Researcher: A helix leucine on the target, surrounded by hydrophobic binder side chains, marks this site on bacterial 3-oxoacyl-[acyl-carrier-protein] reductase, FabG.

The target sequence is: MERSALVTGGASGLGRAAALALKARGYKVVVLDLKRGEEDLPYVEGDVVREGDVERAVAEAMAQGPLFAVVNAAGVGLARKILGREGPHDLESFRKVVEVNLVGTFNVLRLAAWAMRENPPDGEGQRGVIVNTASVAAYEGQIGQAAYAASKGGVVALTLPAARELAEWGIRVVTIAPGLFDTPLLQGLPERAKASLAEQVPFPRRLGRPEEYAALVLHILENPMLNGEVVRLDGALRMAPG

The starting 68-residue minibinder is: MKTYKVDEVGELLSDEDLLEALKGIKYLTENSSSLVFSDGSEVIIESDEPLTDEEFEKAVAHEVSLLM

Structure prediction before any mutation:
């Protein structure tokens, strides 16, 4: 029976690229997202912060085949200074970013790992792989990224303890920290505006392609020695303070 | 400060005109605007001084990059 995969945030951007690459590799892919994408993939409408939504997505993936791969690509951004013109940063939006990016990632991880523990181990002893998505902002957060950087820093920090705990089950946990990628948030901008961002990337002096993120996801799945690590995928980008 | 949903603005203009829609928002607000994207991401566009079109385009690109 072909193995299944669950991709959160799989309707667009990096998650969509990962979902398509997994499908092309032969996985039965289920997408969990707030809205349906344009691809003809099994889809569960839901929010990563809702236990029931994630339970339904995991159950759907298990119905497609043994759940082996999970890609946590769902997330939200927030650009907001701690001291705004009209007052301090509102606590509710800070809490929301942490909840979606960090708590949501953990919610998917814990429920997917519970399902994966029942899989028979493969020839390497593996029962599953969970790929989380952080950001280079976890390392070089810019002015305005306090909430986003904190949430993604939490995902970075979560990686090793999760990998260590799940090792006895043959479940690996690896995190990708992308730099600047050409995703829907940027695709509405003219090429000259995107060029100003691309100039910050030392090599290859362009924005990353979503397919490059997906290629790393596939490699992580296929290389059992990658475990408990955070891989920056950023062309040696190091963001200036602002 | 007024909040705008970017997908609503984008539906009025082509994707290649999103930056022009954002420039229109700049001229309609006094000091700052909050932009909310369809995935729930948010930025604030602010300026104390009039910006050239090129300066505005760079400012928007920078703010959007903070969502990554």
């Amino acid at each position: 029976m072909e193995r299944s995969a669950l991709v959160t945030g799989g309707a667009s951007g990096l998650g969509r690229a990962a979902a398509l690459a997994l499908k092309a590799r032969g996985y039965k892919v289920v997408v969990l997202d707030l809205k349906r994408g344009e691809e003809d993939l099994p889809y569960v409408e839901g929010d990563v912060v809702r236990e029931g939504d994630v339970e339904r997505a995991v159950a759907e993936a298990m119905a497609q085949g043994p759940l082996f791969a999970v890609v946590n690509a769902a997330g939200v951004g927030l650009a907001r200074k701690i001291l705004g013109r009209e007052g301090p940063h509102d606590l509710e939006s800070f809490r929301k970013v942490v909840e979606v990016n960090l708590v949501g990632t953990f919610n998917v991880l814990r429920l997917a790992a519970w399902a994966m523990r029942e899989n028979p181990p493969d020839g390497e002893g593996q029962r599953g792989v969970i790929v989380n998505t952080a950001s280079v902002a976890a390392y070089e957060g810019q002015i305005g990224q306090a909430a986003y950087a904190a949430s993604k820093g939490g995902v970075v920090a979560l990686t090793l303890p999760a990998a260590r705990e799940l090792a006895e089950w043959g479940i690996r946990v690896v995190t990708i920290a992308p730099g600047l990628f050409d995703t829907p948030l940027l695709q509405g901008l003219p090429e000259r505006a995107k060029a100003s961002l691309a100039e910050q990337v030392p090599f290859p002096r362009r924005l990353g392609r979503p397919e490059e993120y997906a290629a790393l996801v596939l490699h992580i799945l296929e290389n059992p020695m990658l475990n408990g690590e955070v891989v920056r995928l950023d062309g040696a980008l190091r963001m200036a303070p602002g | 400060m007024k909040t705008y949903k970017v997908d609503e603005v984008g539906e009025l203009l082509s994707d290649e005109d999103l930056l022009e829609a954002l420039k229109g928002i700049k001229y309609l607000t006094e000091n700052s605007s909050s932009l909310v994207f369809s995935d729930g991401s948010e930025v604030i566009i602010e300026s104390d001084e009039p910006l050239t079109d090129e300066e505005f385009e760079k400012a928007v690109a920078h703010e959007v990059s903070l969502l990554m």

Modeller: That leucine is Leu185, and binder Phe37, Val64 and Leu67 rest against it. The binder's third strand pairs with the target loop around Gly77 and Ala79, while its acidic side chains meet target Arg80, Arg85 and Arg192. All structures and binding effects here are computed, not measured.

Researcher: How would D53E change the interaction with the target?

Modeller: It is predicted to strengthen it. Neither aspartate nor the longer glutamate holds a steady target contact from this spot on the third helix, and binder Ala61 and His62 lose contact with target Leu197 and Gly242, respectively. The contacts don't explain the gain. This mutant becomes the template, the best design so far, on which further swaps are made.

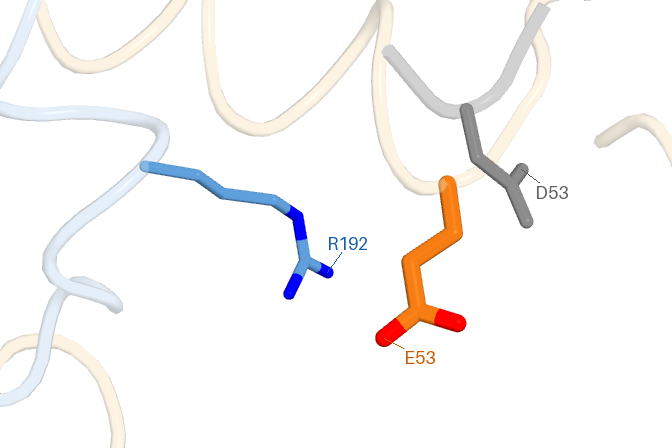
D53E is shown near target Arg192, with the old side chain gray, the new one orange and the target's residues blue. Dashes in these pictures mark polar contacts in a single prediction; the text counts only contacts that most of the models share.

Researcher: Does K5F leave the binder's affinity intact?

Modeller: No, predicted affinity drops sharply. Binder Lys5 sits in a loop with no lasting target contact, yet with phenylalanine the binder cannot be placed reliably. No lost lysine contact accounts for that, and the template keeps Lys5.

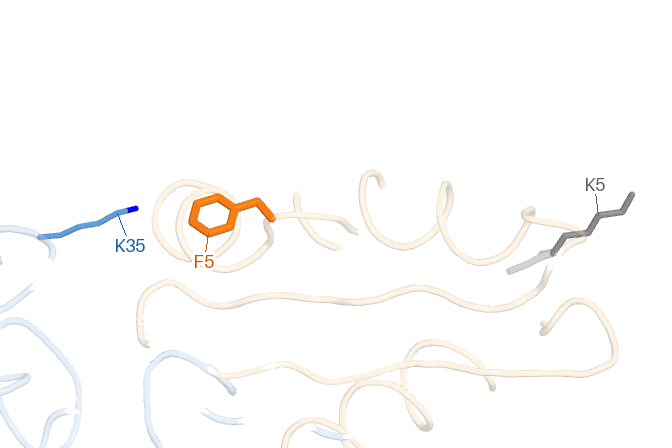
K5F is shown near target Lys35, with the mutant laid onto the template's pose.

Researcher: Does N31G+E57I+L67F make the binder stickier?

Modeller: No, it is modelled as far less sticky, with no dependable bound arrangement. In the template, binder Asn31 only grazes target Arg85, but Glu57 forms a salt bridge with target Arg192, and Leu67 fits against target Gly77, Leu78 and Leu185. Losing the charge or adding a bulky ring could each hurt. None of these swaps is kept.

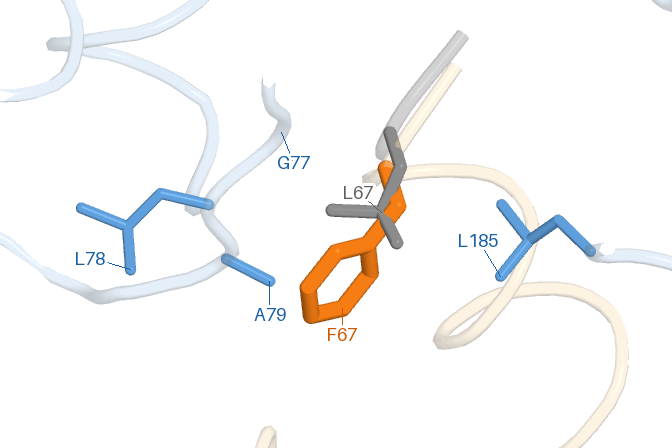
L67F is shown with target Gly77, Leu78, Ala79 and Leu185.

Researcher: Does S38D+E57T+M68Q weaken binding?

Modeller: Yes, severely in the prediction, which finds no convincing placement, so the template stands. Binder Ser38 only brushes target Lys35. The binder's terminal Met68 lies against target Leu180 and Leu186, which may suit polar glutamine poorly, but Glu57 also loses its charge, so the blame cannot be assigned.

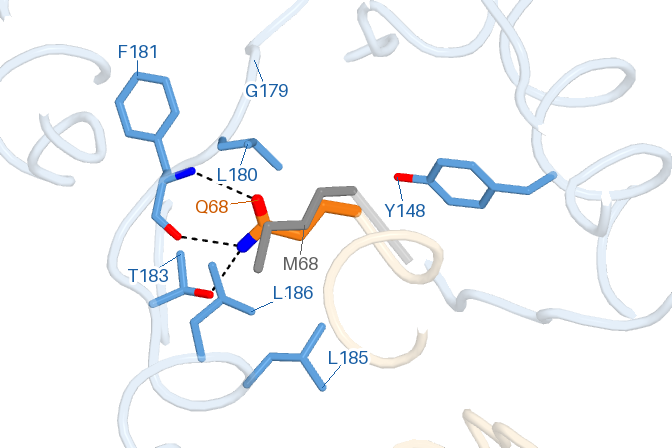
M68Q is shown among target residues including Tyr148, Leu180, Leu185 and Leu186.

Researcher: Is binding preserved in the E20D mutant?

Modeller: Preserved and greatly improved, by prediction, making this the new template. On the binder's second helix, Glu20 has a backbone hydrogen bond with target Gln187, whereas the shorter Asp20 just reaches target Lys35. The whole binder shifts: its Phe37 leaves target Leu185 and its Ser41 leaves target Gly77. Binder Asp7 and Glu8 gain salt bridges to target Lys81 and Arg85, and binder Glu11 meets target Arg80. The gain plausibly comes from this new charge pairing.

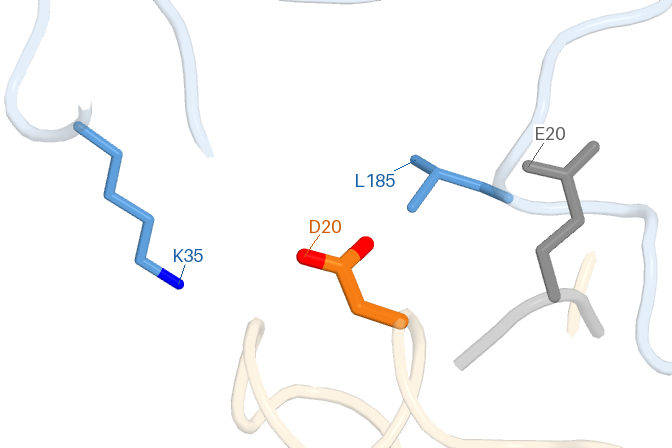
E20D is shown with target Lys35 and Leu185, with the old binder laid onto the new pose.

Researcher: Can you tell me whether L22F+V60I+S65A damages the interface?

Modeller: No, it is expected to benefit binding, and all three swaps join the template. The larger ring at binder loop position 22 keeps target Gly188 and adds Leu189. On the third helix, position 60 still only skims target Leu189, and Ala65 rests on target Leu197 as serine does. Binder Val64 and Met68 gain target Leu185, and binder Asp20 pairs with target Lys35. Better hydrophobic coverage may be the reason, though no single swap can be credited.

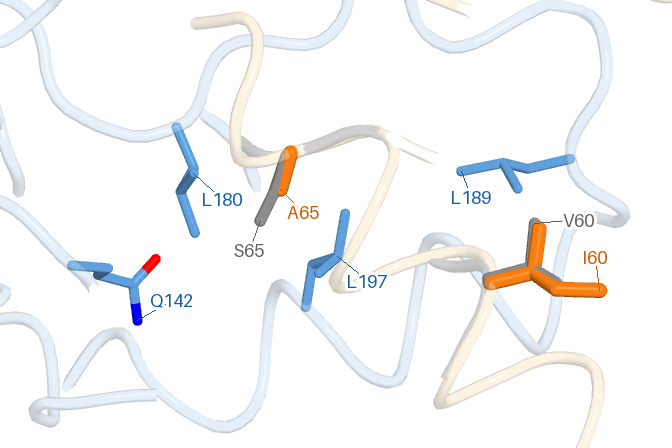
S65A and V60I are shown with target Gln142, Leu180, Leu189 and Leu197.

Researcher: How would S14V+K23F+L67V change the interaction?

Modeller: It would weaken it greatly in the model, leaving no trustworthy pose, so the template stays. Binder Ser14 hydrogen-bonds to the backbone of target Ala79, which a valine side chain cannot do. Binder Leu67 spans from that loop to target Leu185, and valine may fall short. Binder Lys23 has little contact to lose.

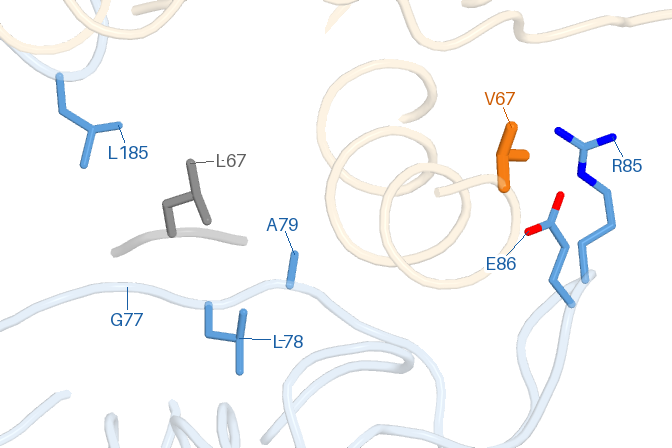
L67V is shown with target Gly77, Leu78, Ala79 and Leu185, with the mutant laid onto the template's pose.

Researcher: Does F22E+E53T+L66V leave affinity intact?

Modeller: No, computed affinity falls steeply, and the swaps are dropped. Binder Glu22 gives up the ring's contacts with target Gly188 and Leu189. Binder Glu53 has a salt bridge to target Arg192 in the current template, which threonine cannot keep. Binder Val66 retains target Ala79 and Gln145 but loses Gln142, and binder Glu11 loses its bonds to target Ala79 and Arg80. Several losses probably add up.

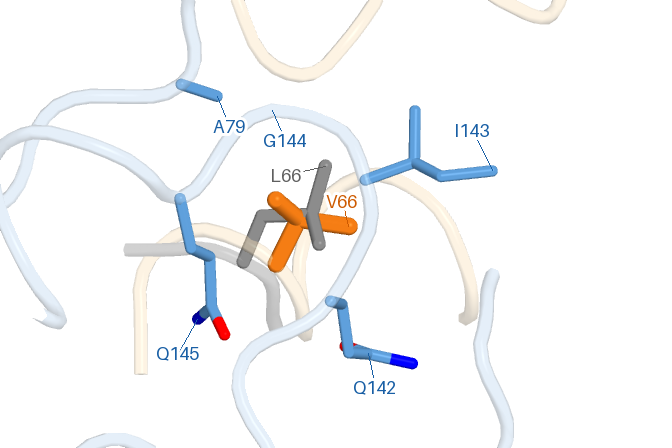
L66V is shown with target Ala79 and Gln142 through Gln145.

Researcher: Does E11D+A65K+M68F make the binder stickier?

Modeller: No, it is predicted to be less sticky, so the template is unchanged. Binder Asp11 keeps glutamate's contacts, and Lys65 even adds target Leu180 and a hydrogen bond to target Gln200. However, binder Phe68 loses target Leu180, Val64 loses target Leu185, and Leu67 loses target Gly77. A rigid ring may fit less well than flexible methionine, though that swap isn't isolated.

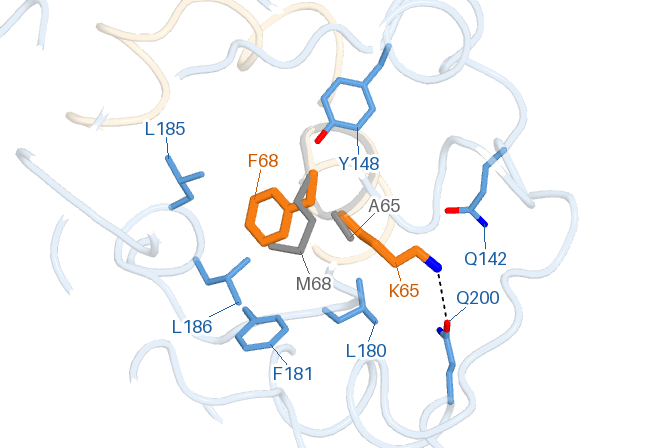
M68F and A65K are shown among target residues including Leu180, Leu185, Leu186 and Gln200.

Researcher: Does D7W weaken binding?

Modeller: Yes, by a large predicted margin. Binder loop residue Asp7 pairs with target Lys81, whereas tryptophan leans on target Arg85. The binder shifts, losing its Glu8 salt bridge to that arginine and its Glu11 backbone bond to target Ala79. The aspartate appears to help align this acidic stretch with the target's basic loop, and it stays.

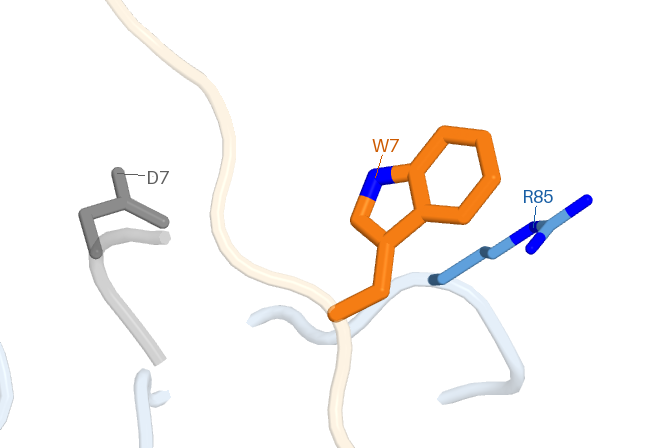
D7W is shown with target Arg85, with the old binder laid onto the new pose.

Researcher: Is binding preserved in L19T+I60M+L67Q?

Modeller: No, modelled binding is reduced, and the template holds. Binder Leu19 sits against target Leu185, which the smaller threonine hardly reaches. Binder Gln67 keeps target Gly77 and Leu185 but loses Leu78 and Ala79, while position 60 remains marginal. Trading leucines for polar residues probably thins the hydrophobic contact.

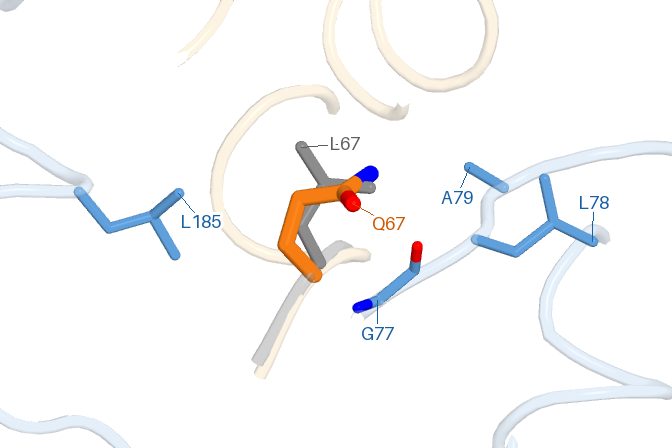
L67Q is shown with target Gly77, Leu78, Ala79 and Leu185.

Researcher: Can you tell me whether D17Q+L19W+H62L damages the interface?

Modeller: Yes, binding is expected to suffer, so none is kept. Binder position 17 loses a faint contact with target Lys35, and position 62 leaves target Gly242. Binder Trp19 keeps target Leu185 and adds a backbone hydrogen bond to target Gln187, but binder Val64 and Leu67 lose target Leu185 and Gly77, respectively. The large ring may crowd its neighbours, though the other swaps could matter too.

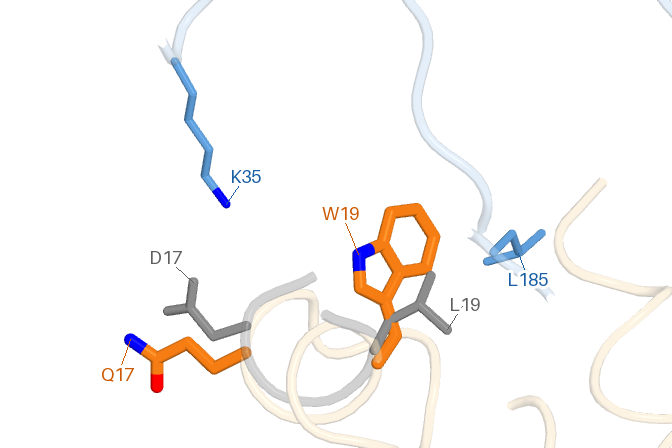
L19W and D17Q are shown with target Lys35 and Leu185.

Researcher: How would F22K+E57V+V64L change the interaction?

Modeller: It is predicted to weaken it drastically, with no credible complex, and the template remains. The binder loses the ring that covers target Gly188 and Leu189 and the charge that pairs with target Arg192. Its position 64 also grows beside target Leu185. This mutant cannot separate those effects.

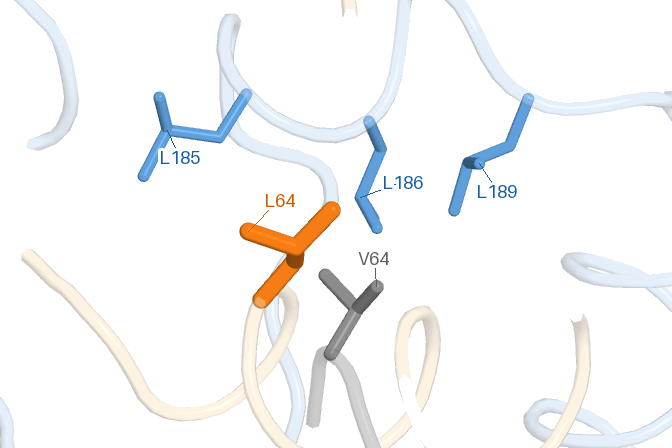
V64L is shown with target Leu185, Leu186 and Leu189.

Researcher: Does E8K+G10Q+E54D leave affinity intact?

Modeller: No, predicted affinity drops heavily, so these are set aside. On the binder's first helix, Lys8 replaces a salt bridge to target Arg85 with a like charge. Binder Asp7 also loses target Lys81, and Glu11 its backbone bond to target Ala79. Those losses seem to outweigh binder Gln10 settling on target Ala79 and binder Asp54 pairing with target Arg192.

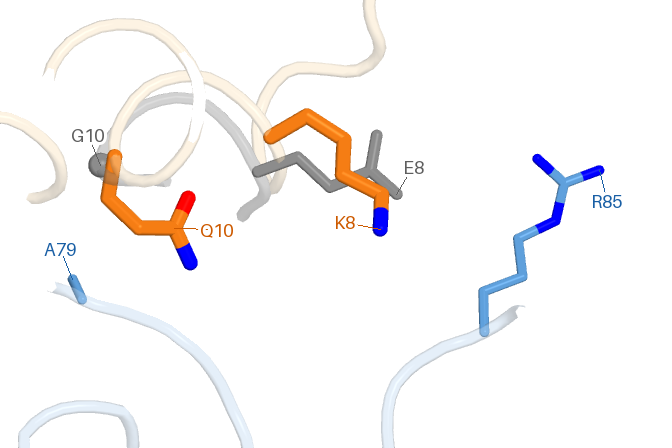
E8K and G10Q are shown with target Ala79 and Arg85.

Researcher: Does G24T make the binder stickier?

Modeller: No, it is computed to be far less sticky, without a well-defined pose. Gly24, on the binder's first strand, lightly touches target Gly188. Threonine may lack room there or resist a backbone shape that glycine allows, but the contacts don't settle it. The template keeps glycine.

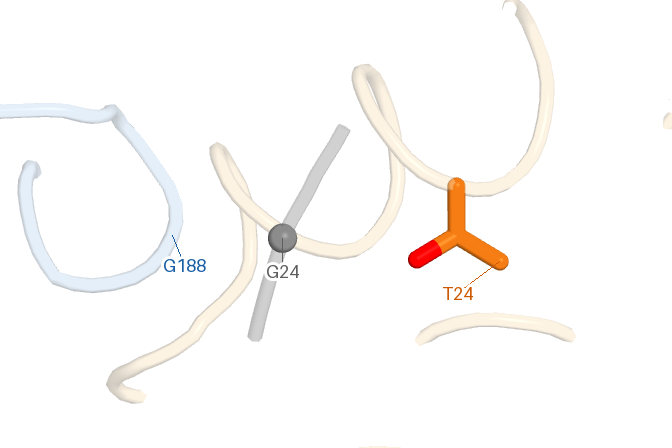
G24T is shown near target Gly188, with the mutant laid onto the template's pose.

Researcher: Does E16P+K23R+V64L weaken binding?

Modeller: No, predicted binding looks about the same, and the template is retained. Binder positions 16 and 23 have little target contact before or after. Binder Leu64 keeps target Leu185 and Leu189, although binder Phe22, Ile25 and Ala65 lose some packing. That tolerance suggests the loss in F22K+E57V+V64L owes more to its other swaps.

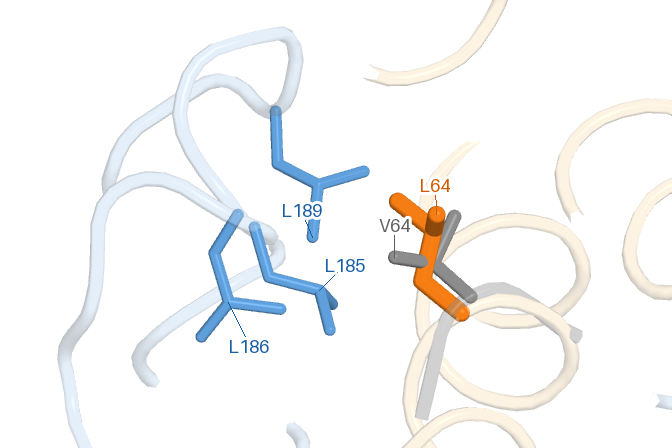
V64L is shown with target Leu185, Leu186 and Leu189.

Researcher: Is binding preserved in the L67R mutant?

Modeller: No, it is reduced in the model, so leucine stays. Like glutamine, binder Arg67 keeps target Gly77 and Leu185 but loses Leu78 and Ala79. This lone swap suggests the spot prefers leucine's nonpolar shape, consistent with the mutants carrying phenylalanine, valine or glutamine there.

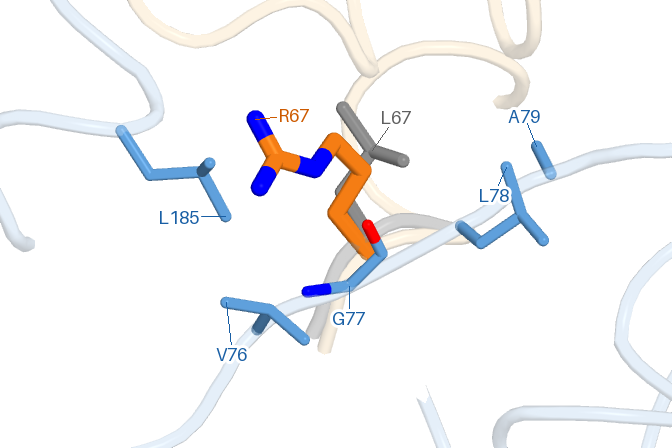
L67R is shown with target Val76 through Ala79 and Leu185.

Researcher: Can you tell me whether D20L+E57D+V64I damages the interface?

Modeller: No, binding is expected to hold about level, so the template isn't replaced. Binder Leu20 trades the salt bridge with target Lys35 for contact with target Pro184, keeping its backbone bond to target Gln187. Binder Asp57 still pairs with target Arg192, and binder Ile64 keeps target Leu189 but loses Leu185. Gains and losses may cancel.

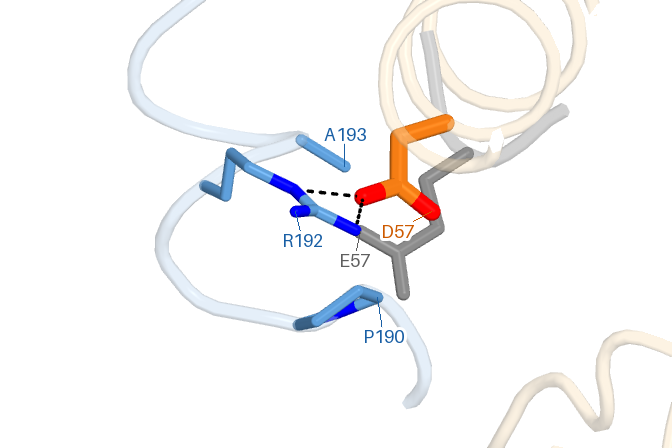
E57D is shown with target Pro190, Arg192 and Ala193.

Researcher: Which design is best overall?

Modeller: The template carrying E20D+L22F+D53E+V60I+S65A, which is predicted to bind far better than the start and has a confidently modelled interface.

Its sequence is: MKTYKVDEVGELLSDEDLLDAFKGIKYLTENSSSLVFSDGSEVIIESDEPLTEEEFEKAIAHEVALLM

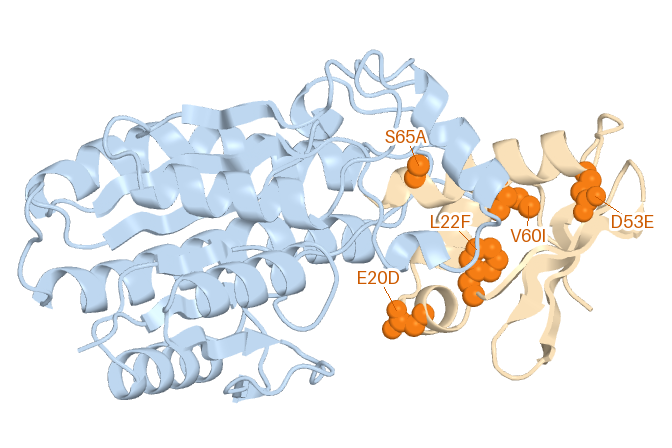
The whole final complex is shown with the target pale blue, the binder pale orange and the side chains that differ from the start as orange spheres.

Researcher: What does this target want from a binder?

Modeller: The predictions favor a hydrophobic centre flanked by acidic side chains. Binder Leu19, Phe22, Val64, Leu67 and Met68 cover the target's patch of Leu180, Leu185, Leu186 and Leu189. Beside them, binder Ala61 and Ala65 meet target Leu197, and binder Leu66 meets target Gln142 and Gln145. Leucine at 67 has the most direct support, while 64 appears to accept leucine or isoleucine too.

On one flank, the predictions favor binder Asp7, Glu8 and Glu11 facing target Lys81, Arg85 and Arg80. On the other, they favor acids at binder 53 and 57 facing target Arg192, with either acid apparently serving at 57. At binder 20, aspartate does much better than glutamate, but leucine is tolerated alongside other swaps, so charge there seems dispensable.

The single swaps to avoid are aromatics like phenylalanine at binder 5 and tryptophan at 7, threonine for Gly24, and arginine at 67. Combined swaps also argue, less directly, against reversing the charge at 8, removing it at 57, or putting polar residues on the leucine patch. Lys5 and Gly24 show that a binder position with little target contact is not necessarily free to change.